Q: The target is the Eco29kI restriction endonuclease, with this sequence: MSAPDVYRPAFFDPLSTEHLTWIICRQFEEQPPVRLDTVMPSFEGPGLYAIYYEGDSCDLYRPLSGLTIPLYVGQSRSTNSATGRTNPSTRPLHSRVHQHRRSIIEGGLPPEEFSVRLLAMPDVHIDLGENGLRVGYQPVWNSVLNGFGSHEQGSTTRRSSRSKWDTVHEGRSRTYGAAKHDRDELIARATEAIRQQVERYNELPWHRTALE

The starting minibinder is: MEEKKKKLEEETKELIEKYPKTEEGLKEALRKLKIAAVKIGFDLTSEEYEKLEKKLTKIIKEEFKKGQ

Folding the sequences together gives this model.
């Protein structure tokens, strides 16, 4: 008699998480870009968003201009009240995009050279889309120049080190933290990351199109 | 540099022929120009490349306008 079998629970992934992620990412990238040159009209609901560079005045980001490669992928969920329900009067996605527009301005970047894509989604689907886009693109503001998404520092702001993003793009209220990062090294790392993103553009599963 | 420029100019001709003369085709052709430049080995941050890209972009746009 051989040794007893080792028990392993059955693996079950209905609708394939990978396939569902590709559907979400494709739908997201079909959304029209909206320029950040003015305050967007008010709208309600949670969802997924991404920020893109479309100008030519920022040398670091100019290689991304005209490409569908995000600088930042983020989300904003419905305000989870004590009941956990979506509040139809809340504007979590709109509010988050406005916070980011202010951050771009405060960092000395021209907001008219940026755009945003948005897709309203239930909270559970937001996780899949966010992960798909972040893993697929490794956006510079998510993966290399961290700290963009942190709107305000907490009660320990004066003790925190300056984020990588704030080291490269000075001017936000968080700039008084201790200097920890080398700006030139961060710029070099971001430049190489962008070069790789451009090179890999057609390798994403949801980018395979009949136009090729 | 002259070899890289020639390769990119040849790629530009292929892109003009490959894509439909629509707004979506133009956008795709311009995206593929940047990707080709990276694969050929251009430094996309250089002034030399920026001037070349603007020239080639203008050529692509003019050819697409003729086809619309």
């Amino acid at each position: 008699m051989s040794a007893p079998d080792v028990y392993r629970p059955a693996f079950f992934d209905p609708l394939s998480t990978e396939h569902l992620t590709w559907i979400i990412c494709r739908q997201f990238e079909e959304q029209p870009p909206v320029r950040l040159d003015t305050v967007m009209p008010s709208f309600e609901g949670p969802g997924l968003y991404a920020i893109y560079y479309e100008g030519d005045s920022c040398d670091l980001y100019r290689p991304l201009s005209g490409l569908t490669i995000p600088l930042y992928v983020g989300q904003s969920r419905s305000t989870n009240s004590a009941t956990g329900r979506t509040n139809p009067s809340t504007r979590p996605l709109h509010s988050r995009v406005h916070q980011h527009r202010r951050s771009i301005i405060e960092g000395g970047l021209p907001p008219e050279e940026f755009s945003v894509r948005l897709l309203a989604m239930p909270d559970v689907h937001i996780d899949l889309g966010e992960n798909g886009l972040r893993v697929g693109y490794q956006p510079v503001w998510n993966s290399v120049l961290n700290g963009f998404g942190s709107h305000e520092q907490g009660s320990t702001t004066r003790r925190s080190s300056r984020s990588k993003w704030d080291t490269v793009h000075e001017g936000r209220s968080r700039t008084y933290g201790a200097a920890k990062h080398d700006r030139d090294e961060l710029i070099a790392r971001a430049t190489e990351a962008i070069r790789q993103q451009v090179e890999r553009y057609n390798e994403l599963p949801w980018h395979r199109t009949a136009l090729e | 540099m002259e070899e890289k420029k020639k390769k990119l100019e040849e790629e530009t001709k292929e892109l003009i022929e490959k894509y439909p003369k629509t707004e979506e085709g133009l956008k795709e052709a311009l995206r593929k120009l940047k990707i080709a430049a990276v694969k050929i080995g251009f430094d996309l941050t250089s002034e030399e490349y920026e001037k070349l890209e603007k020239k080639l972009t203008k050529i692509i746009k003019e050819e697409f306008k003729k086809g619309q």

A: Every structure and every effect on binding discussed here is a computed prediction, not a measurement.

Q: What does I35V do to the starting binder?

A: It ranks about the same, so the parent, meaning the best design so far, is unchanged. Ile35, in the binder's second helix, rests against target Tyr201. Valine is one carbon smaller and only grazes target Val198, Tyr201 and Asn202. Meanwhile, binder Arg31 gains a hydrogen bond to target Tyr201, and binder Pro20 loses touch with target Leu211. These small shifts may offset one another.

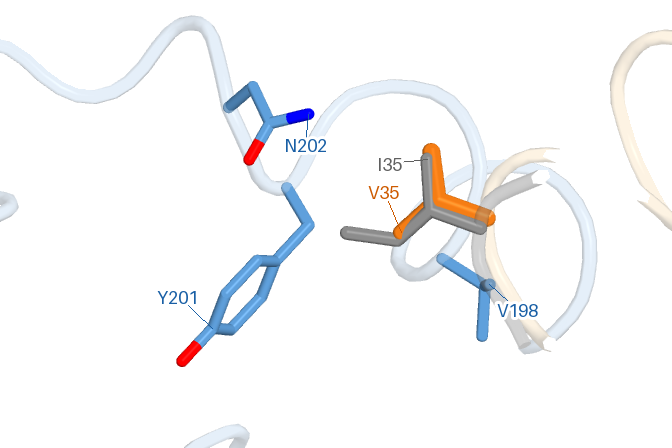
I35V near target Val198, Tyr201 and Asn202, with the old side chain in gray, the new one in orange and target residues in blue. Throughout, dashed lines are the polar contacts of just the one model drawn; some don't hold up in repeat predictions, and the text doesn't count them.

Q: How does E28M fare?

A: This candidate also ranks level with the parent and is not kept. Binder Glu28, in helix 2, lies against target Leu211 and close to the negative charge of target Glu212. Methionine keeps the leucine contact and removes the pairing of like charges, which suggests that this repulsion costs little.

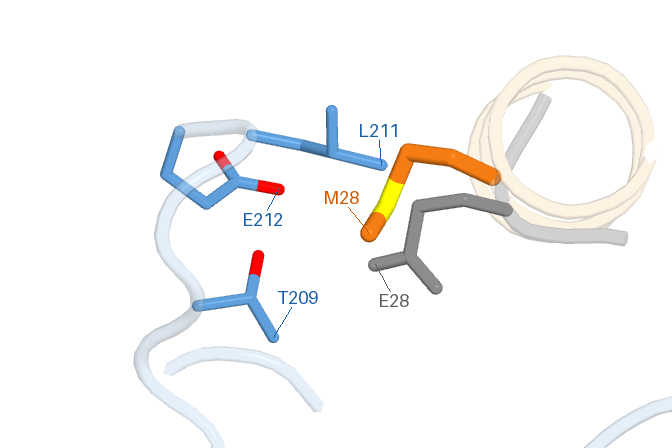
E28M beside target Thr209, Leu211 and Glu212.

Q: What about K18E/K34R?

A: The pair ranks worse. Binder Lys18, in helix 1, has no stable contact with the target. Binder Lys34, in helix 2, hydrogen-bonds to the backbone of target Arg62, Pro63 and Ser65 while lying against Pro63 and Leu67. The candidate cannot be placed reliably on the target. Arginine's broad, flat tip may fit poorly where lysine's compact amine meets the backbone oxygens, though either replacement could contribute.

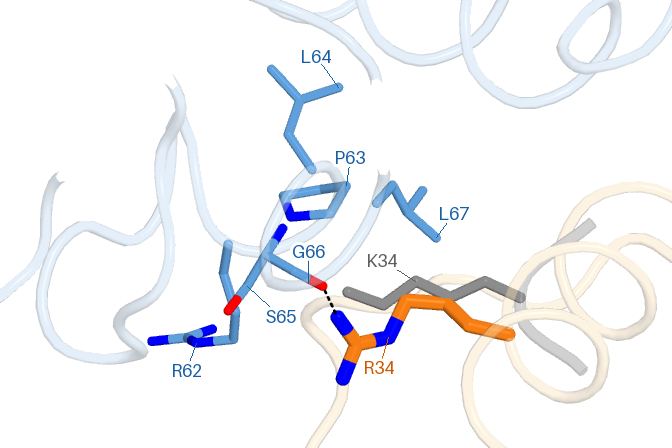
K34R alongside the target stretch from Arg62 to Leu67.

Q: And K34W by itself?

A: It is predicted to destabilize the complex, and the binder's position becomes uncertain. Tryptophan offers plenty of nonpolar surface, but its bulky, uncharged ring has a single hydrogen-bond donor. It probably cannot reproduce the hold that binder Lys34 has on the target backbone.

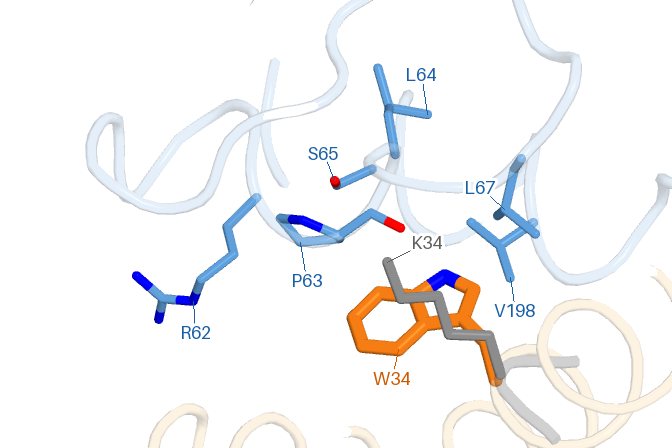
K34W laid onto the parent's pose, near target Arg62, Pro63, Ser65 and Leu67.

Q: What happens with E28Y/R31L?

A: This candidate ranks worse. In the parent, binder Glu28 touches target Leu211, while Arg31, a turn further along helix 2, lies against target Leu67 and hydrogen-bonds to Thr68 and the backbone of Gly66. Leucine's side chain cannot make those bonds. With two replacements and no dependable bound structure, however, the cause stays open.

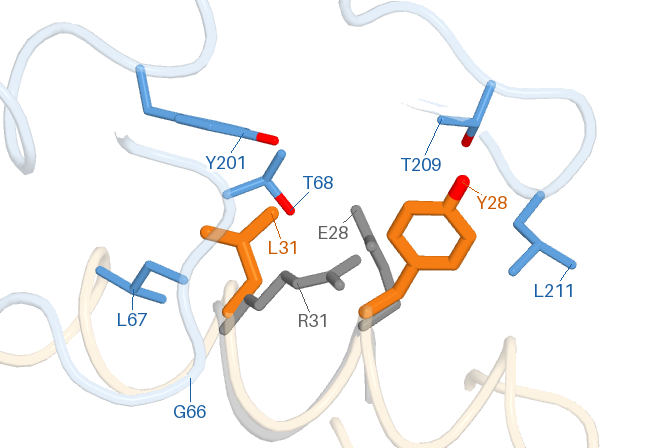
E28Y/R31L with target Gly66, Leu67, Thr68, Tyr201 and Leu211.

Q: How does K34F/L44N compare?

A: It ranks worse, so the starting design remains the parent. Binder Lys34 and Leu44, a loop residue, both rest on target Pro63. Phenylalanine removes the amine that bonds to the target backbone, and asparagine puts a polar group where leucine meets the proline ring. Either could explain why no convincing binding arrangement emerges.

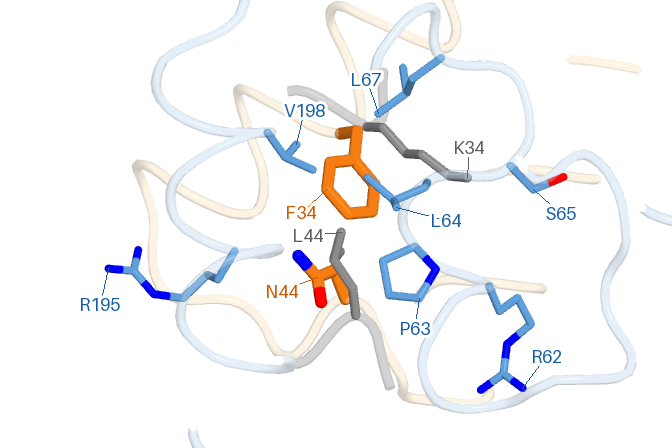
K34F/L44N superimposed on the parent's pose, around target Arg62, Pro63, Ser65 and Leu67.

Q: What does R31I do?

A: It is predicted to stabilize the complex, and this candidate becomes the parent. Binder Ile31 gives up arginine's hydrogen bonds to target Gly66 and Thr68, keeps the contact with Leu67 and adds one with Tyr201. Binder Tyr19 and Pro20 lose touch with target Leu211, and binder Glu28 is no longer near target Glu212. Covering the leucine and the tyrosine ring together plausibly makes up for the lost bonds.

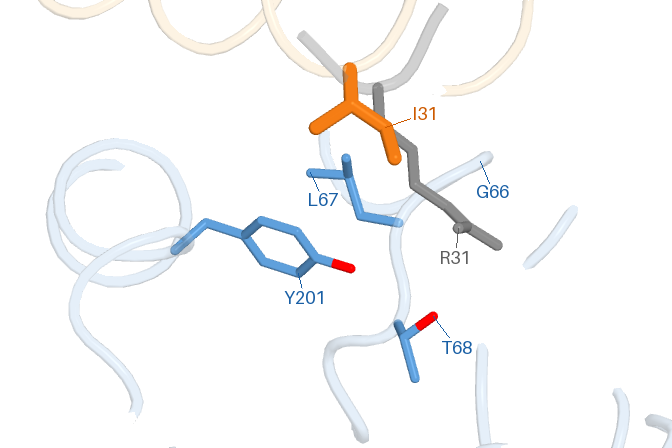
R31I among target Gly66, Leu67, Thr68 and Tyr201.

Q: What is the effect of T45A on that parent?

A: The candidate ranks far worse. Thr45, in the binder loop between helices 2 and 3, sits against target Asp59 and Pro63, and its backbone hydrogen-bonds to target Arg62. With alanine, the binder has no well-defined place on the target. Since alanine retains the backbone groups, threonine's side chain probably matters, through its own contacts or by shaping the loop.

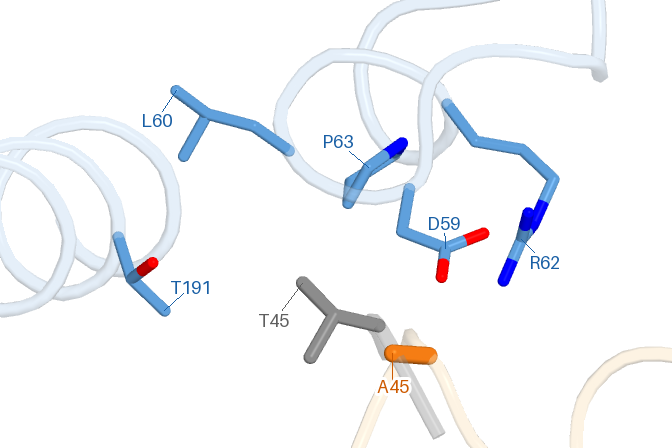
T45A laid onto the parent's pose, near target Asp59, Arg62 and Pro63.

Q: And E50F?

A: It ranks better and is carried forward. Binder Glu50, in helix 3, forms a salt bridge with target Arg62 but also sits near the negative Asp56. Phenylalanine lies against both target residues. It may help by removing the repulsion while giving the arginine a flat ring to rest on. Elsewhere, binder Pro20 regains target Leu211, binder Glu28 meets target Thr209, and binder Thr45 loses its backbone bond to Arg62.

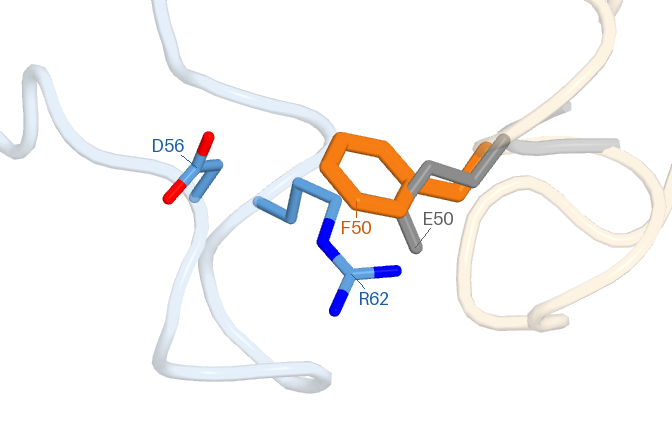
E50F next to target Asp56 and Arg62.

Q: Where does S46F/F50K rank?

A: Far worse than the parent. Binder Ser46, in the loop, only brushes target Arg62. Phe46 now covers target Asp56 and Arg62, while binder Lys50 trades that same packing for a salt bridge with Asp56. The whole binder shifts, gaining contacts with target Glu212 and Asn202, and its Ile35 takes over from Ile31 against target Leu67. Binder Lys34 also loses its bonds to the backbone of target Pro63 and Ser65. Attractive local contacts seem to come at the expense of more valuable ones, though neither replacement can be blamed alone.

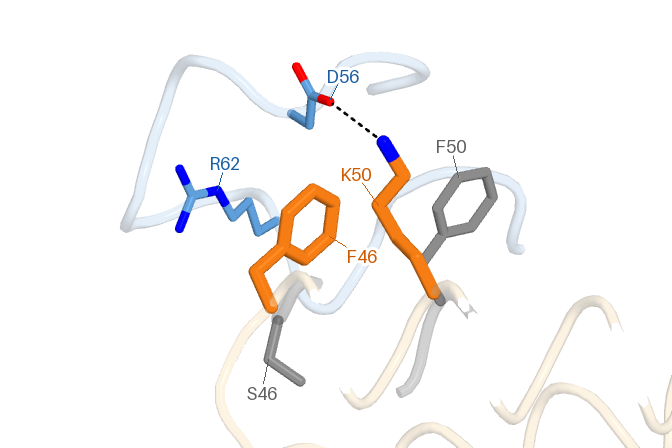
S46F/F50K near target Asp56 and Arg62, with the parent laid onto the new pose.

Q: What comes of K32Q/E47K?

A: Together they are predicted to stabilize the complex, and both join the parent. Binder Lys32, in helix 2, only skims target Asn202 and Glu212, whereas Gln32 hydrogen-bonds to Asn202. In helix 3, binder Glu47 has a marginal contact with target Arg62, and Lys47 has no consistent partner here. Binder Pro20 again leaves target Leu211. Glutamine's amide suits an asparagine partner, but its contribution cannot be separated from the charge reversal at position 47.

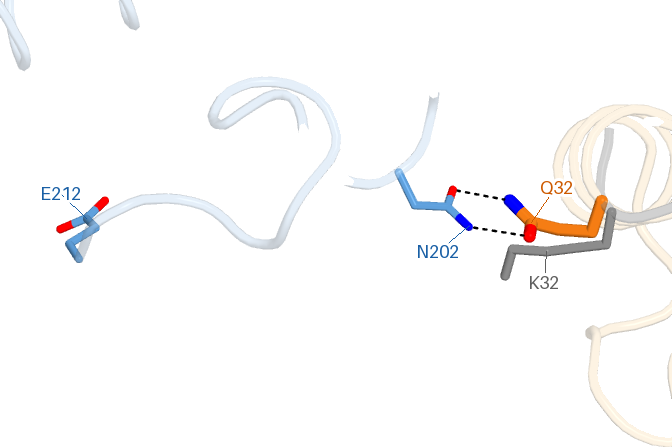
K32Q with target Asn202 and Glu212.

Q: What if I31R puts the arginine back?

A: The ranking is essentially unchanged, and Ile31 stays. Binder Arg31 recovers its bond to the backbone of target Gly66 and now lies against both Leu67 and Tyr201, as isoleucine does. This suggests that covering those two target residues matters more than which of these side chains does it.

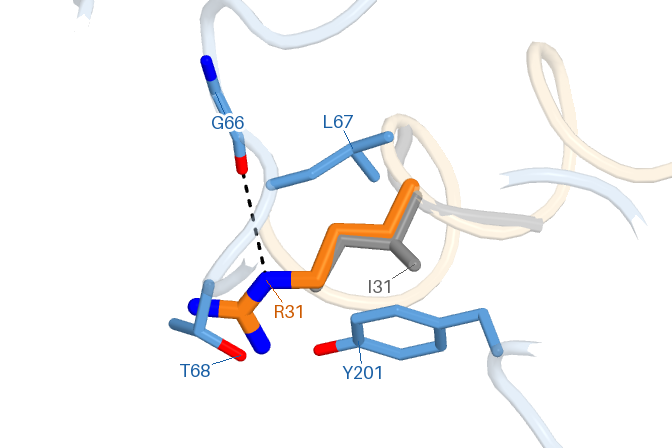
I31R among target Gly66, Leu67, Thr68 and Tyr201.

Q: How does S46W do?

A: It ranks worse. Despite its size, binder Trp46 only brushes target Arg62, just as serine does. Farther off, binder Lys27 comes near the like charge of target Arg117, and binder Lys39 loses its contact with target Glu199. Those changes may contribute, but the contacts at position 46 do not explain the result.

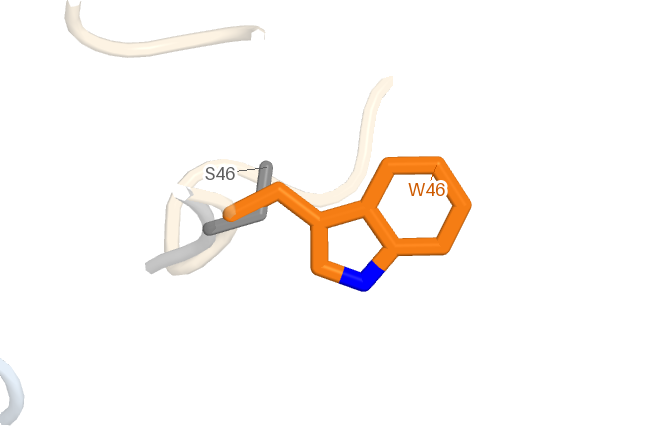
S46W, with no target residue close enough to be drawn.

Q: What about combining replacements as E28Y/I35V?

A: This candidate ranks better and becomes the parent. Binder Glu28 has no persistent target contact by this stage, whereas Tyr28 settles against target Leu211. Binder Val35 keeps isoleucine's contact with target Tyr201. An aromatic ring on the leucine is a plausible source of the gain, since I35V alone is neutral in the starting design. That is a different background, though, and E28Y also appears in a worse candidate with R31L, so the credit belongs to the pair.

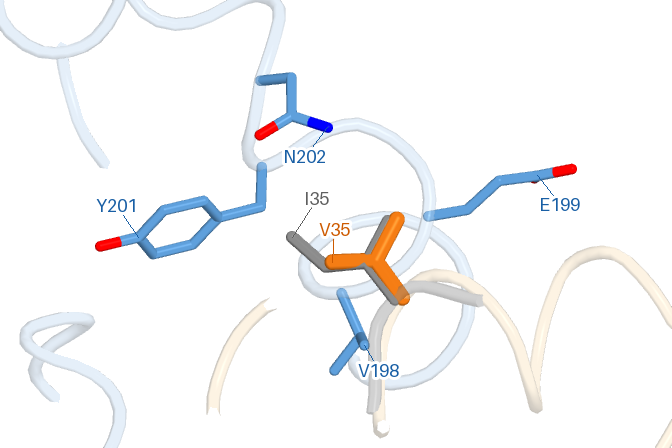
I35V near target Val198, Glu199, Tyr201 and Asn202.

Q: And K34Q/K39A?

A: It is predicted to destabilize the complex greatly and is not kept. Both replacements fall in binder helix 2, and together they leave no trustworthy bound arrangement. Glutamine can donate hydrogen bonds but lacks the charge and reach that Lys34 brings to the target backbone. Alanine removes most of the side chain that Lys39 lays against target Glu199. Both losses may count.

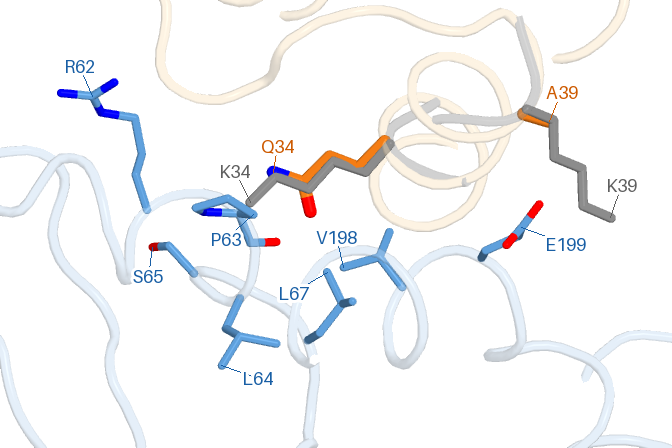
K34Q/K39A laid onto the parent's pose, with target Arg62, Pro63, Ser65, Leu67 and Glu199.

Q: Which design comes out best overall?

A: The one carrying E28Y/R31I/K32Q/I35V/E47K/E50F. It ranks far better than the start, and its interface is predicted with confidence. Its sequence is: MEEKKKKLEEETKELIEKYPKTEEGLKYALIQLKVAAVKIGFDLTSKEYFKLEKKLTKIIKEEFKKGQ

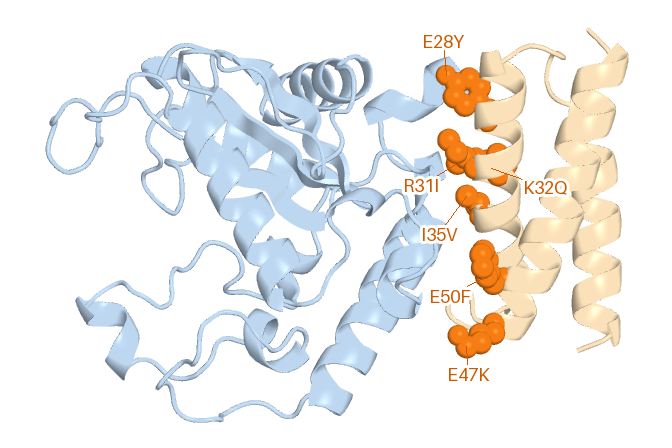
The whole final complex, with the target in pale blue, the binder in pale orange and the side chains that differ from the start as orange spheres.

Q: So what does this target want from a binder?

A: The predictions favor lysine at binder position 34, bonding to the backbone of target Arg62, Pro63 and Ser65. Every candidate that replaces it ranks worse, although only tryptophan is tested alone.

Around that lysine, they favor close packing along helix 2. Position 31 should cover target Leu67 and Tyr201, as isoleucine does and arginine sometimes can, and position 35 accepts valine or isoleucine against Tyr201. The best design also sets Tyr28 on target Leu211 and bonds Gln32 to target Asn202, each arriving as part of a pair. Its Val38 rests on target Arg195, Val198 and Glu199, with its Lys39 also on Glu199.

Beyond that helix, the favored binder keeps Leu44 and especially Thr45 against target Pro63, and places phenylalanine at position 50 over target Asp56 and Arg62. Its Lys47 forms a salt bridge with target Asp59 in the final model.

The predictions argue against trimming binder Thr45 to alanine, putting a bulky aromatic at position 46, or adding contacts that draw Lys34 away from the target backbone.